# A helical minibinder against RuvA

The site on this target poses a problem of mixed chemistry: a patch of leucines and small residues lies among charged side chains, so a binder must cover a greasy surface while accommodating its polar rim. The target is the Holliday junction branch migration complex subunit RuvA from the Parcubacteria group, and the binder is a helical protein of 63 residues. All structures and outcomes here are computed predictions, with no experiment behind them.

Target sequence: MIAYLQGTIIFRGGDFVVLDANGVGYKVFLTEKTLSNLPKNDEFLKLYTYFHLREETAEIYGFLTYGELQLFETLNNVSGIGPRTALILSSFGSLEQLKAIIDRQDAKALQNIKGIGTKKLQKIALEITGKITEMGMRPSVLPAEEEAVGALISLGFSRQQAKAALADVAKEIQDPQERLKEALKLLGRYAK

Starting binder: MTLADIFYEFFRDGELFERLNAMRREFERNLREGRLSEEEKRLLYLGLDVLVDVMREEWERRQ

Predicted complex (target, then binder):
Amino acid sequence: MIAYLQGTIIFRGGDFVVLDANGVGYKVFLTEKTLSNLPKNDEFLKLYTYFHLREETAEIYGFLTYGELQLFETLNNVSGIGPRTALILSSFGSLEQLKAIIDRQDAKALQNIKGIGTKKLQKIALEITGKITEMGMRPSVLPAEEEAVGALISLGFSRQQAKAALADVAKEIQDPQERLKEALKLLGRYAK
Amino acid sequence: MTLADIFYEFFRDGELFERLNAMRREFERNLREGRLSEEEKRLLYLGLDVLVDVMREEWERRQ
């Protein structure tokens, strides 16, 4: 669930802040990167938040951007990785940097990560690869069909292949990303 | 080898993890060596995101 919290910073700890929101102090855990980037004065701060509730635990994790929240959620959804471990992993900066550390099997960099075996690391690497792609998307000013053709060309399909595949997509499918997805499915089926 | 080529190889052999690793390496190479405009980078990100999603769905269908 995506939520937010906004308020004034009234206390800074080693790995958290306390935000005052309308007279209520919320303890919010942050990455080392986020703590370093916070305003130094009592300024109004808005954070994307993840609320972690378990039988004996109620913790709030905060992020400056939606992309950072997504990175945390991806890691926290891996079986055997809890929110404190996901927070530590997100502090390596990017999915690409974390993936490189995992691929190198850098024991020193990974020594603070509890309970993670080789197969779980491989699963994390797969989920990171998918999320790196999703996190890189930005809004477009191109017409939707030209955007889809351009995306296929960027992957290495010819212009003719791209246009033919998109022309074969059912007319009732009108969402541009769904049209691109269907075109790729057709291209996969044409492979022989 | 292009990302499209790796995509085709996945559809032939179903080796999701090996193909995703190859795609990551090729994607990183394109960003480093391609001298891409910001719009070209955005199109590459969009294309790769959808391509990976298609591969994951096909792999799950085959399980």

The binder's first and third helices make most of the starting contacts, around the target's Leu155, Phe157, Leu180 and Leu184. Mutations always refer to the binder, and each mutant is built on and compared with the running best, initially the starting design.

## Helix 1 and the end of helix 3

In Ala4Asn + Leu51Phe, the original alanine lies against the target's Gly156 and Phe157 and shares a backbone hydrogen bond with Leu155, which the binder's Leu51 also touches. This mutant is expected to be a much weaker binder. Asn4 has no steady contact, Phe51 meets the target's Leu184 instead, and the binder's Leu3 loses its own backbone bond to Leu155. Larger side chains may pry helix 1 away, though either mutation could be responsible.

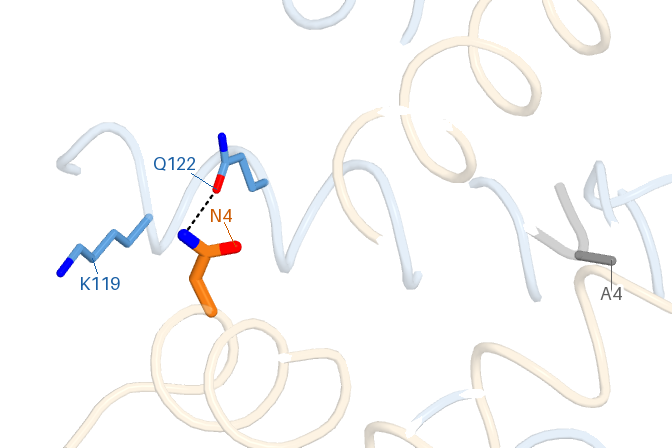
Ala4Asn with the target's Lys119 and Gln122, showing the old side chain in gray, the new one in orange and target residues in blue. Here and below, any dashes link polar atoms that lie close in one sampled model; the text counts only contacts that most of the models share.

Glu60Arg reverses the charge at a position without steady target contact. Predicted binding stays about the same, and the starting design remains the running best. The pose shifts, but the arginine finds no lasting partner either, which probably explains the indifference.

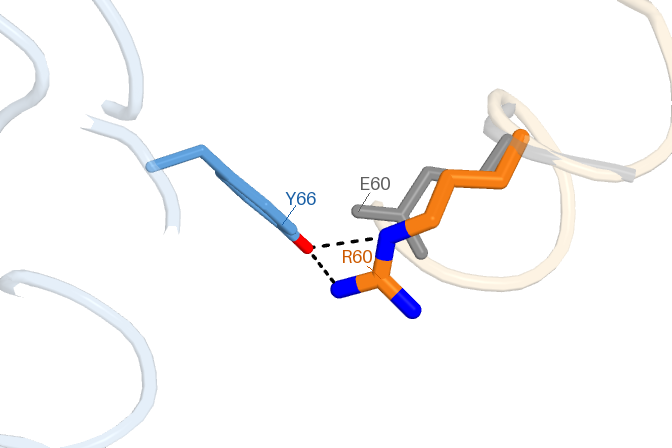
Glu60Arg with the target's Tyr66.

Tyr8Leu + Glu60Arg pairs that reversal with a change to a tyrosine that rests on the target's Phe157 and Ala191 and hydrogen-bonds to Gln161. The pair is expected to be a stronger binder and becomes the running best. Leu8 keeps the nonpolar contacts without the hydrogen bond, Arg60 stays unengaged, and the binder's Glu58 gains a salt bridge to the target's Lys192. Since Glu60Arg alone changes little, leucine is the likelier contributor, perhaps fitting this nonpolar spot more easily.

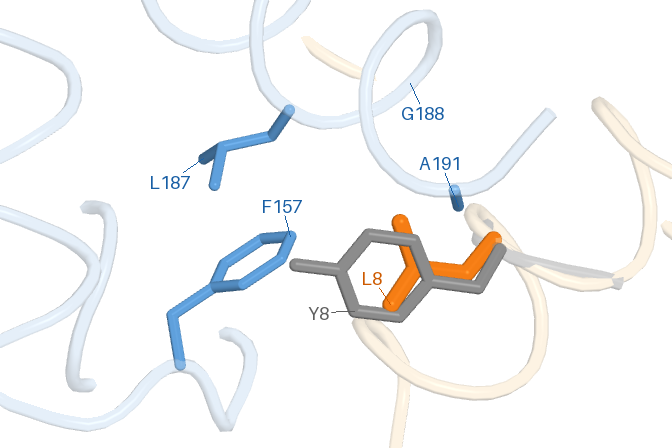
Tyr8Leu with the target's Phe157, Leu187, Gly188 and Ala191.

Val52Ile + Glu58Asn alters a valine with no steady contact and the glutamate paired with the target's Lys192. The mutant is expected to bind about as well and is not kept. Neither new residue engages the target, suggesting that this peripheral salt bridge is worth little.

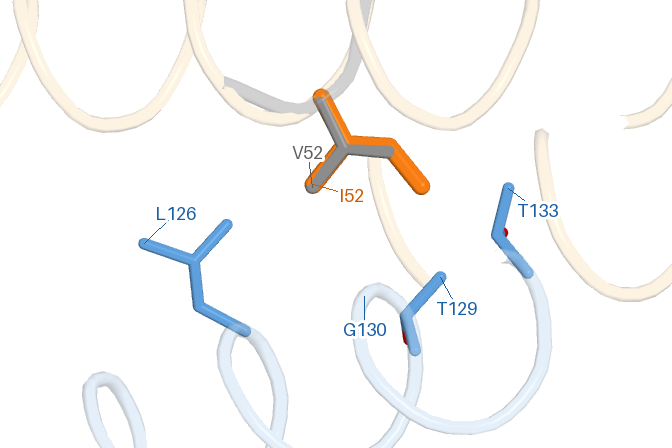
Val52Ile with the target's Leu126, Thr129, Gly130 and Thr133.

## Helix 2 and the start of helix 1

Glu28Gln neutralizes a residue that only grazes the target's Met1, Ile2 and Ala3. Expected strength is essentially unchanged, so the running best stands. The pose moves and Gln28 has no steady contact; the old touch was probably too faint to matter.

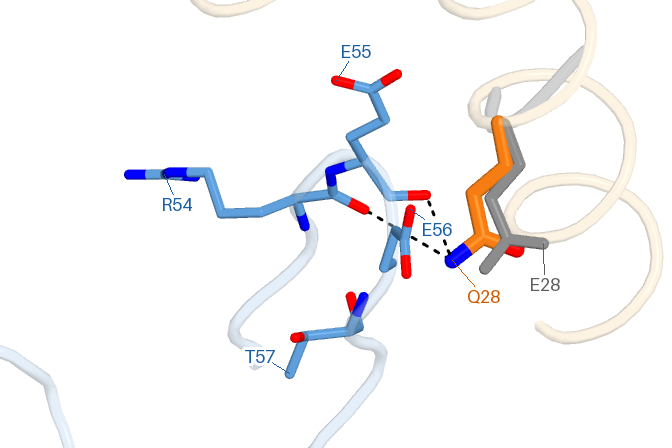
Glu28Gln with the target's Arg54, Glu55, Glu56 and Thr57.

Leu3Lys + Leu20Ala replaces one leucine that packs against and backbone-bonds to the target's Leu155, and another that brushes its Tyr4. A much weaker binder is expected. In the shifted pose, Lys3 still touches Leu155 but lacks the hydrogen bond, and Ala20 meets the target's Leu126. A charge beside the greasy patch may be costly, or the small alanine may loosen the binder's own fold.

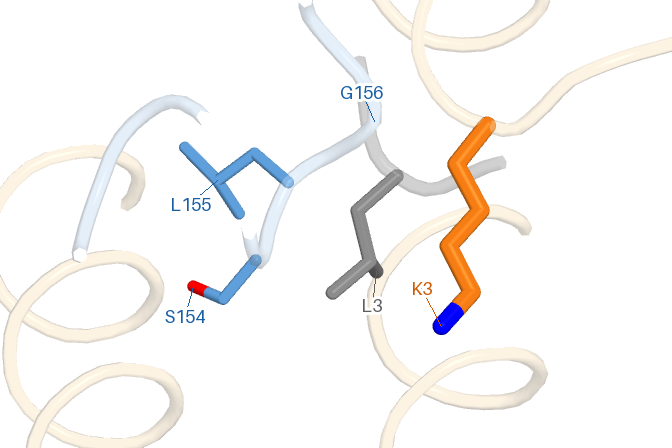
Leu3Lys with the target's Ser154, Leu155 and Gly156.

## The hydrophobic centre

Leu46Met changes a helix 3 residue seated against the target's Glu147, Ala151, Gln177 and Leu180. It is expected to give a stronger binder and is carried forward as the running best. Methionine keeps these neighbours except Ala151. Added contacts cannot explain the gain, but an unbranched, flexible chain may settle more comfortably into this partly polar site.

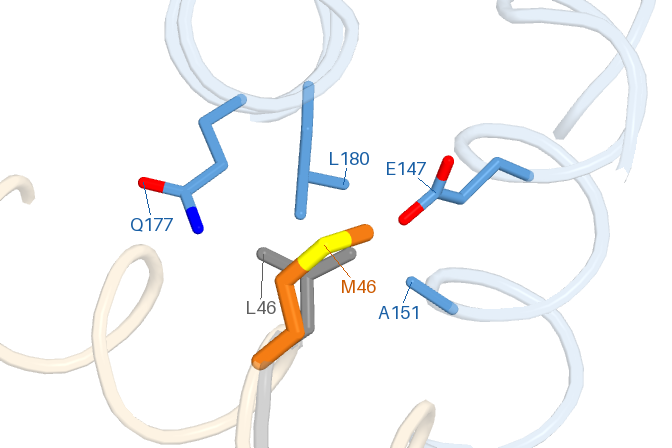
Leu46Met with the target's Glu147, Ala151, Gln177 and Leu180.

In Val50Tyr + Trp59His, the valine sits against the target's Leu180, Lys181 and Leu184, while the tryptophan skims its Phe44. The prediction is for a much weaker binder. No reliable pose emerges, so new contacts cannot be read. Tyrosine may be too large for the valine's place, although losing the tryptophan could also matter.

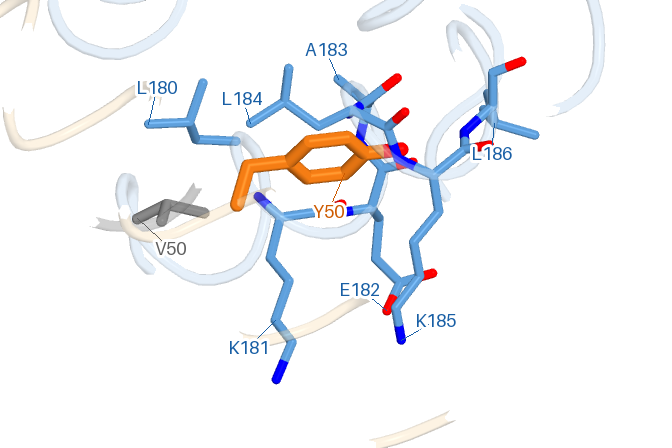
Val50Tyr laid onto the earlier pose, with the target's Leu180, Lys181, Leu184 and neighbouring residues.

Phe7Trp + Glu38Asn changes a ring lying on the target's Phe157, Leu184 and Gly188, along with a glutamate that has no steady partner. This mutant is expected to bind far more weakly. Trp7 keeps those contacts and hydrogen-bonds to the backbone of Leu184, while Asn38 touches the target's Glu134. However, the pose shifts and the binder's Val54 leaves the target's Lys185. The larger ring may displace the helices, but its effect is not isolated.

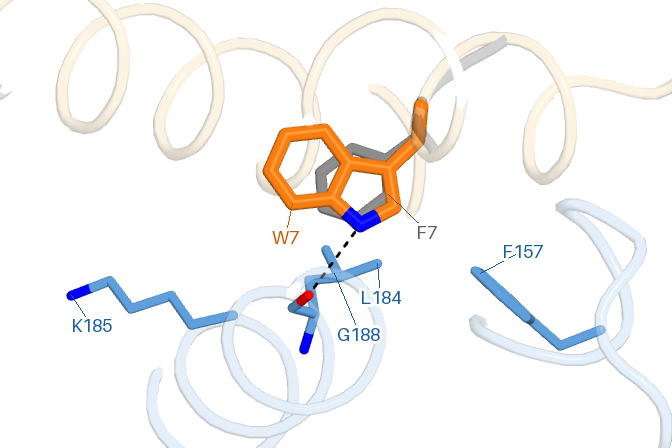
Phe7Trp with the target's Phe157, Leu184, Lys185 and Gly188.

## Helix 3 from its charged rim inward

Phe17Met + Arg42Asn replaces a phenylalanine in faint contact with the target's Asn22 and an arginine that forms a salt bridge with its Glu147. The result is expected to be a weaker binder. The pose changes and neither new residue holds a contact. Loss of the charge pair is a plausible cause, though Met17 may contribute.

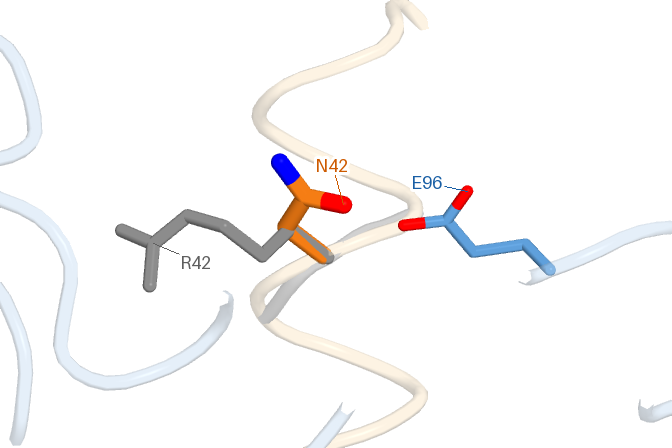
Arg42Asn with the target's Glu96.

Arg42His + Leu48Glu changes the same arginine and a leucine that barely reaches the target's Leu155. Here the expected binding is much weaker. His42 touches and hydrogen-bonds to the target's Glu147, Glu48 meets its Thr65, and the binder's Thr2 and Leu3 lose their contacts as the pose shifts. A mostly neutral histidine may substitute poorly for arginine, and a new acid near the nonpolar patch could add to the cost.

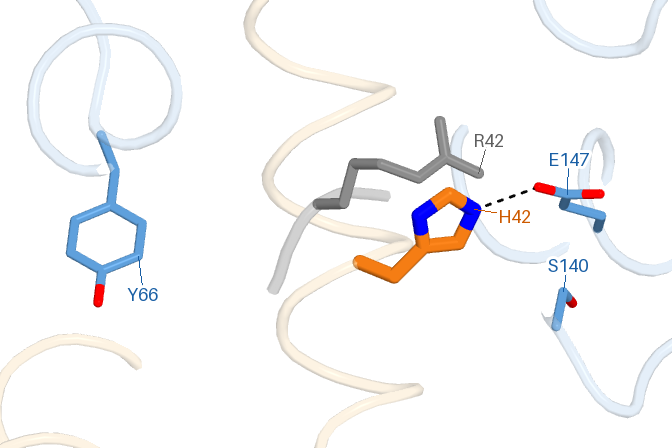
Arg42His with the target's Tyr66, Ser140 and Glu147.

Glu38Gln + Leu51Gln puts amides in place of the unpartnered glutamate and the leucine resting on the target's Leu155. A far weaker binder is expected, and the complex cannot be modelled with confidence. Burying a polar group at position 51 is a likely penalty, but the mutations are not separated.

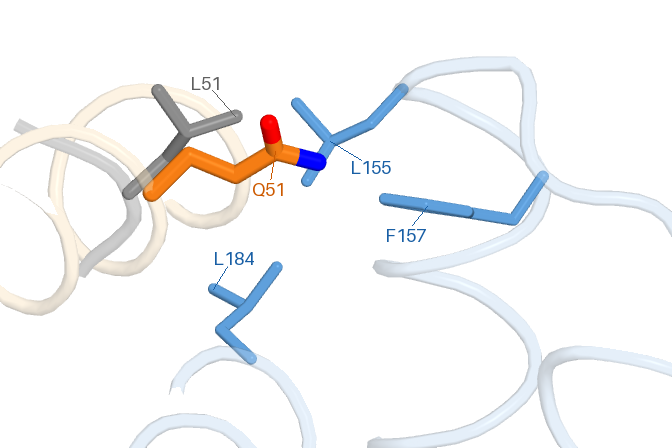
Leu51Gln laid onto the earlier pose, with the target's Leu155, Phe157 and Leu184.

Glu38Arg changes only that glutamate, which has no steady target contact. It is expected to make a weaker binder. Arg38 reaches the target's Met135 in a shifted pose, which does not explain the loss. Every mutant lacking Glu38 fares worse in the predictions, so its negative charge may help indirectly, perhaps by stabilizing the start of helix 3.

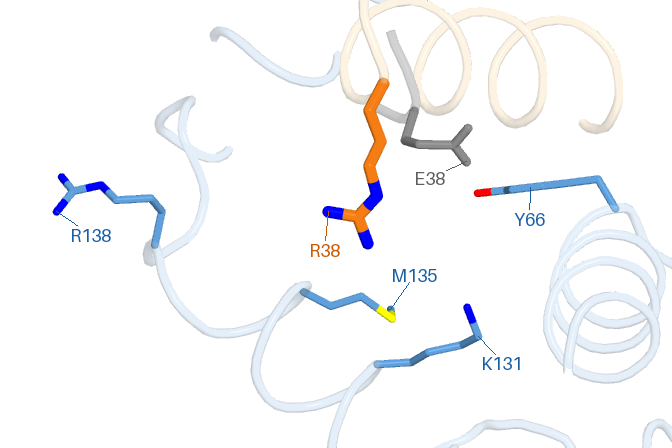
Glu38Arg with the target's Tyr66, Lys131, Met135 and Arg138.

Gly47Ala adds a methyl group where glycine just touches the target's Ala151, Leu155 and Leu180. Weaker binding is expected. The alanine now packs against Ala151 and Leu155. Although alanine usually suits a helix better, even a methyl may hold these closely fitted surfaces apart.

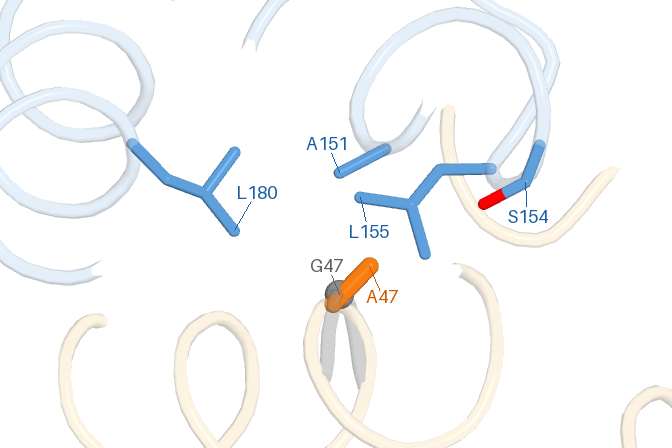
Gly47Ala with the target's Ala151, Ser154, Leu155 and Leu180.

## The edges of helices 1 and 2

Leu3Met changes the residue that lies on the target's Leu155 and bonds to its backbone. The mutant is expected to be a comparable binder and is not adopted. Met3 preserves both interactions, suggesting that another nonpolar chain of similar size serves equally well.

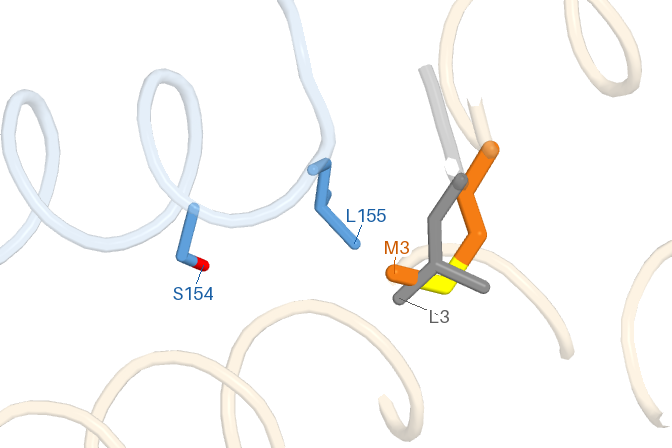
Leu3Met with the target's Ser154 and Leu155.

Phe17Glu puts an acid in place of the ring that grazes the target's Asn22. Predicted strength hardly moves, and the running best stays. Glu17 makes the same faint contact. The position appears tolerant, which points toward Arg42Asn as the cause of the loss in Phe17Met + Arg42Asn.

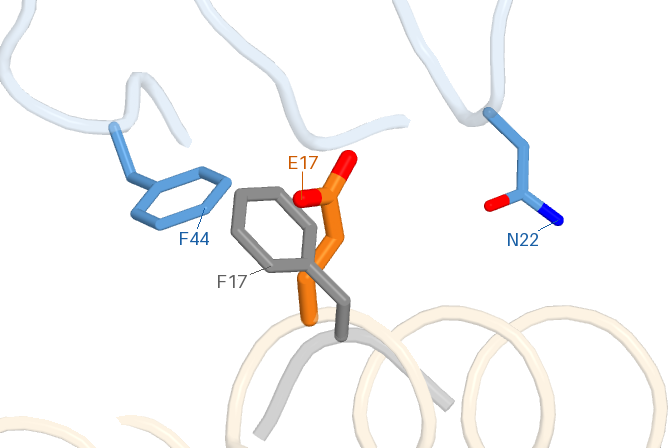
Phe17Glu with the target's Asn22 and Phe44.

## The resulting complex

The best design carries Tyr8Leu + Leu46Met + Glu60Arg. It is expected to be a much stronger binder than the starting design, and its interface is predicted with confidence.

Final binder: MTLADIFLEFFRDGELFERLNAMRREFERNLREGRLSEEEKRLLYMGLDVLVDVMREEWRRRQ

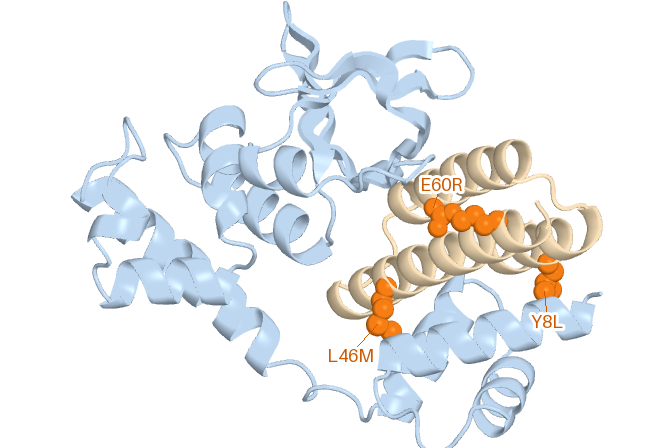
The whole final complex, with the target in pale blue, the binder in pale orange and the side chains that differ from the start as orange spheres.

## What this target wants from a binder

The predictions favor a closely fitted nonpolar face built from helices 1 and 3. On helix 1, leucine or methionine at position 3 and alanine at 4 form backbone bonds with the target's Leu155, while Phe7 and Leu8 cover its Phe157. On helix 3, they favor flexible methionine at 46 against the target's Leu180 and glycine at 47, with the compact Val50, Leu51 and Val54 covering the target's Leu155 and Leu184.

At the rim, the predictions favor keeping Arg42 opposite the target's Glu147 and retaining Glu38. The binder's Glu57 pairs with the target's Lys181 and Lys185 but is never varied, whereas positions 17, 28, 52, 58 and 60 tolerate the changes tried. They disfavor even a methyl at 47. Extra bulk or polarity in the rest of the nonpolar face also looks best avoided, although that evidence comes from paired mutations.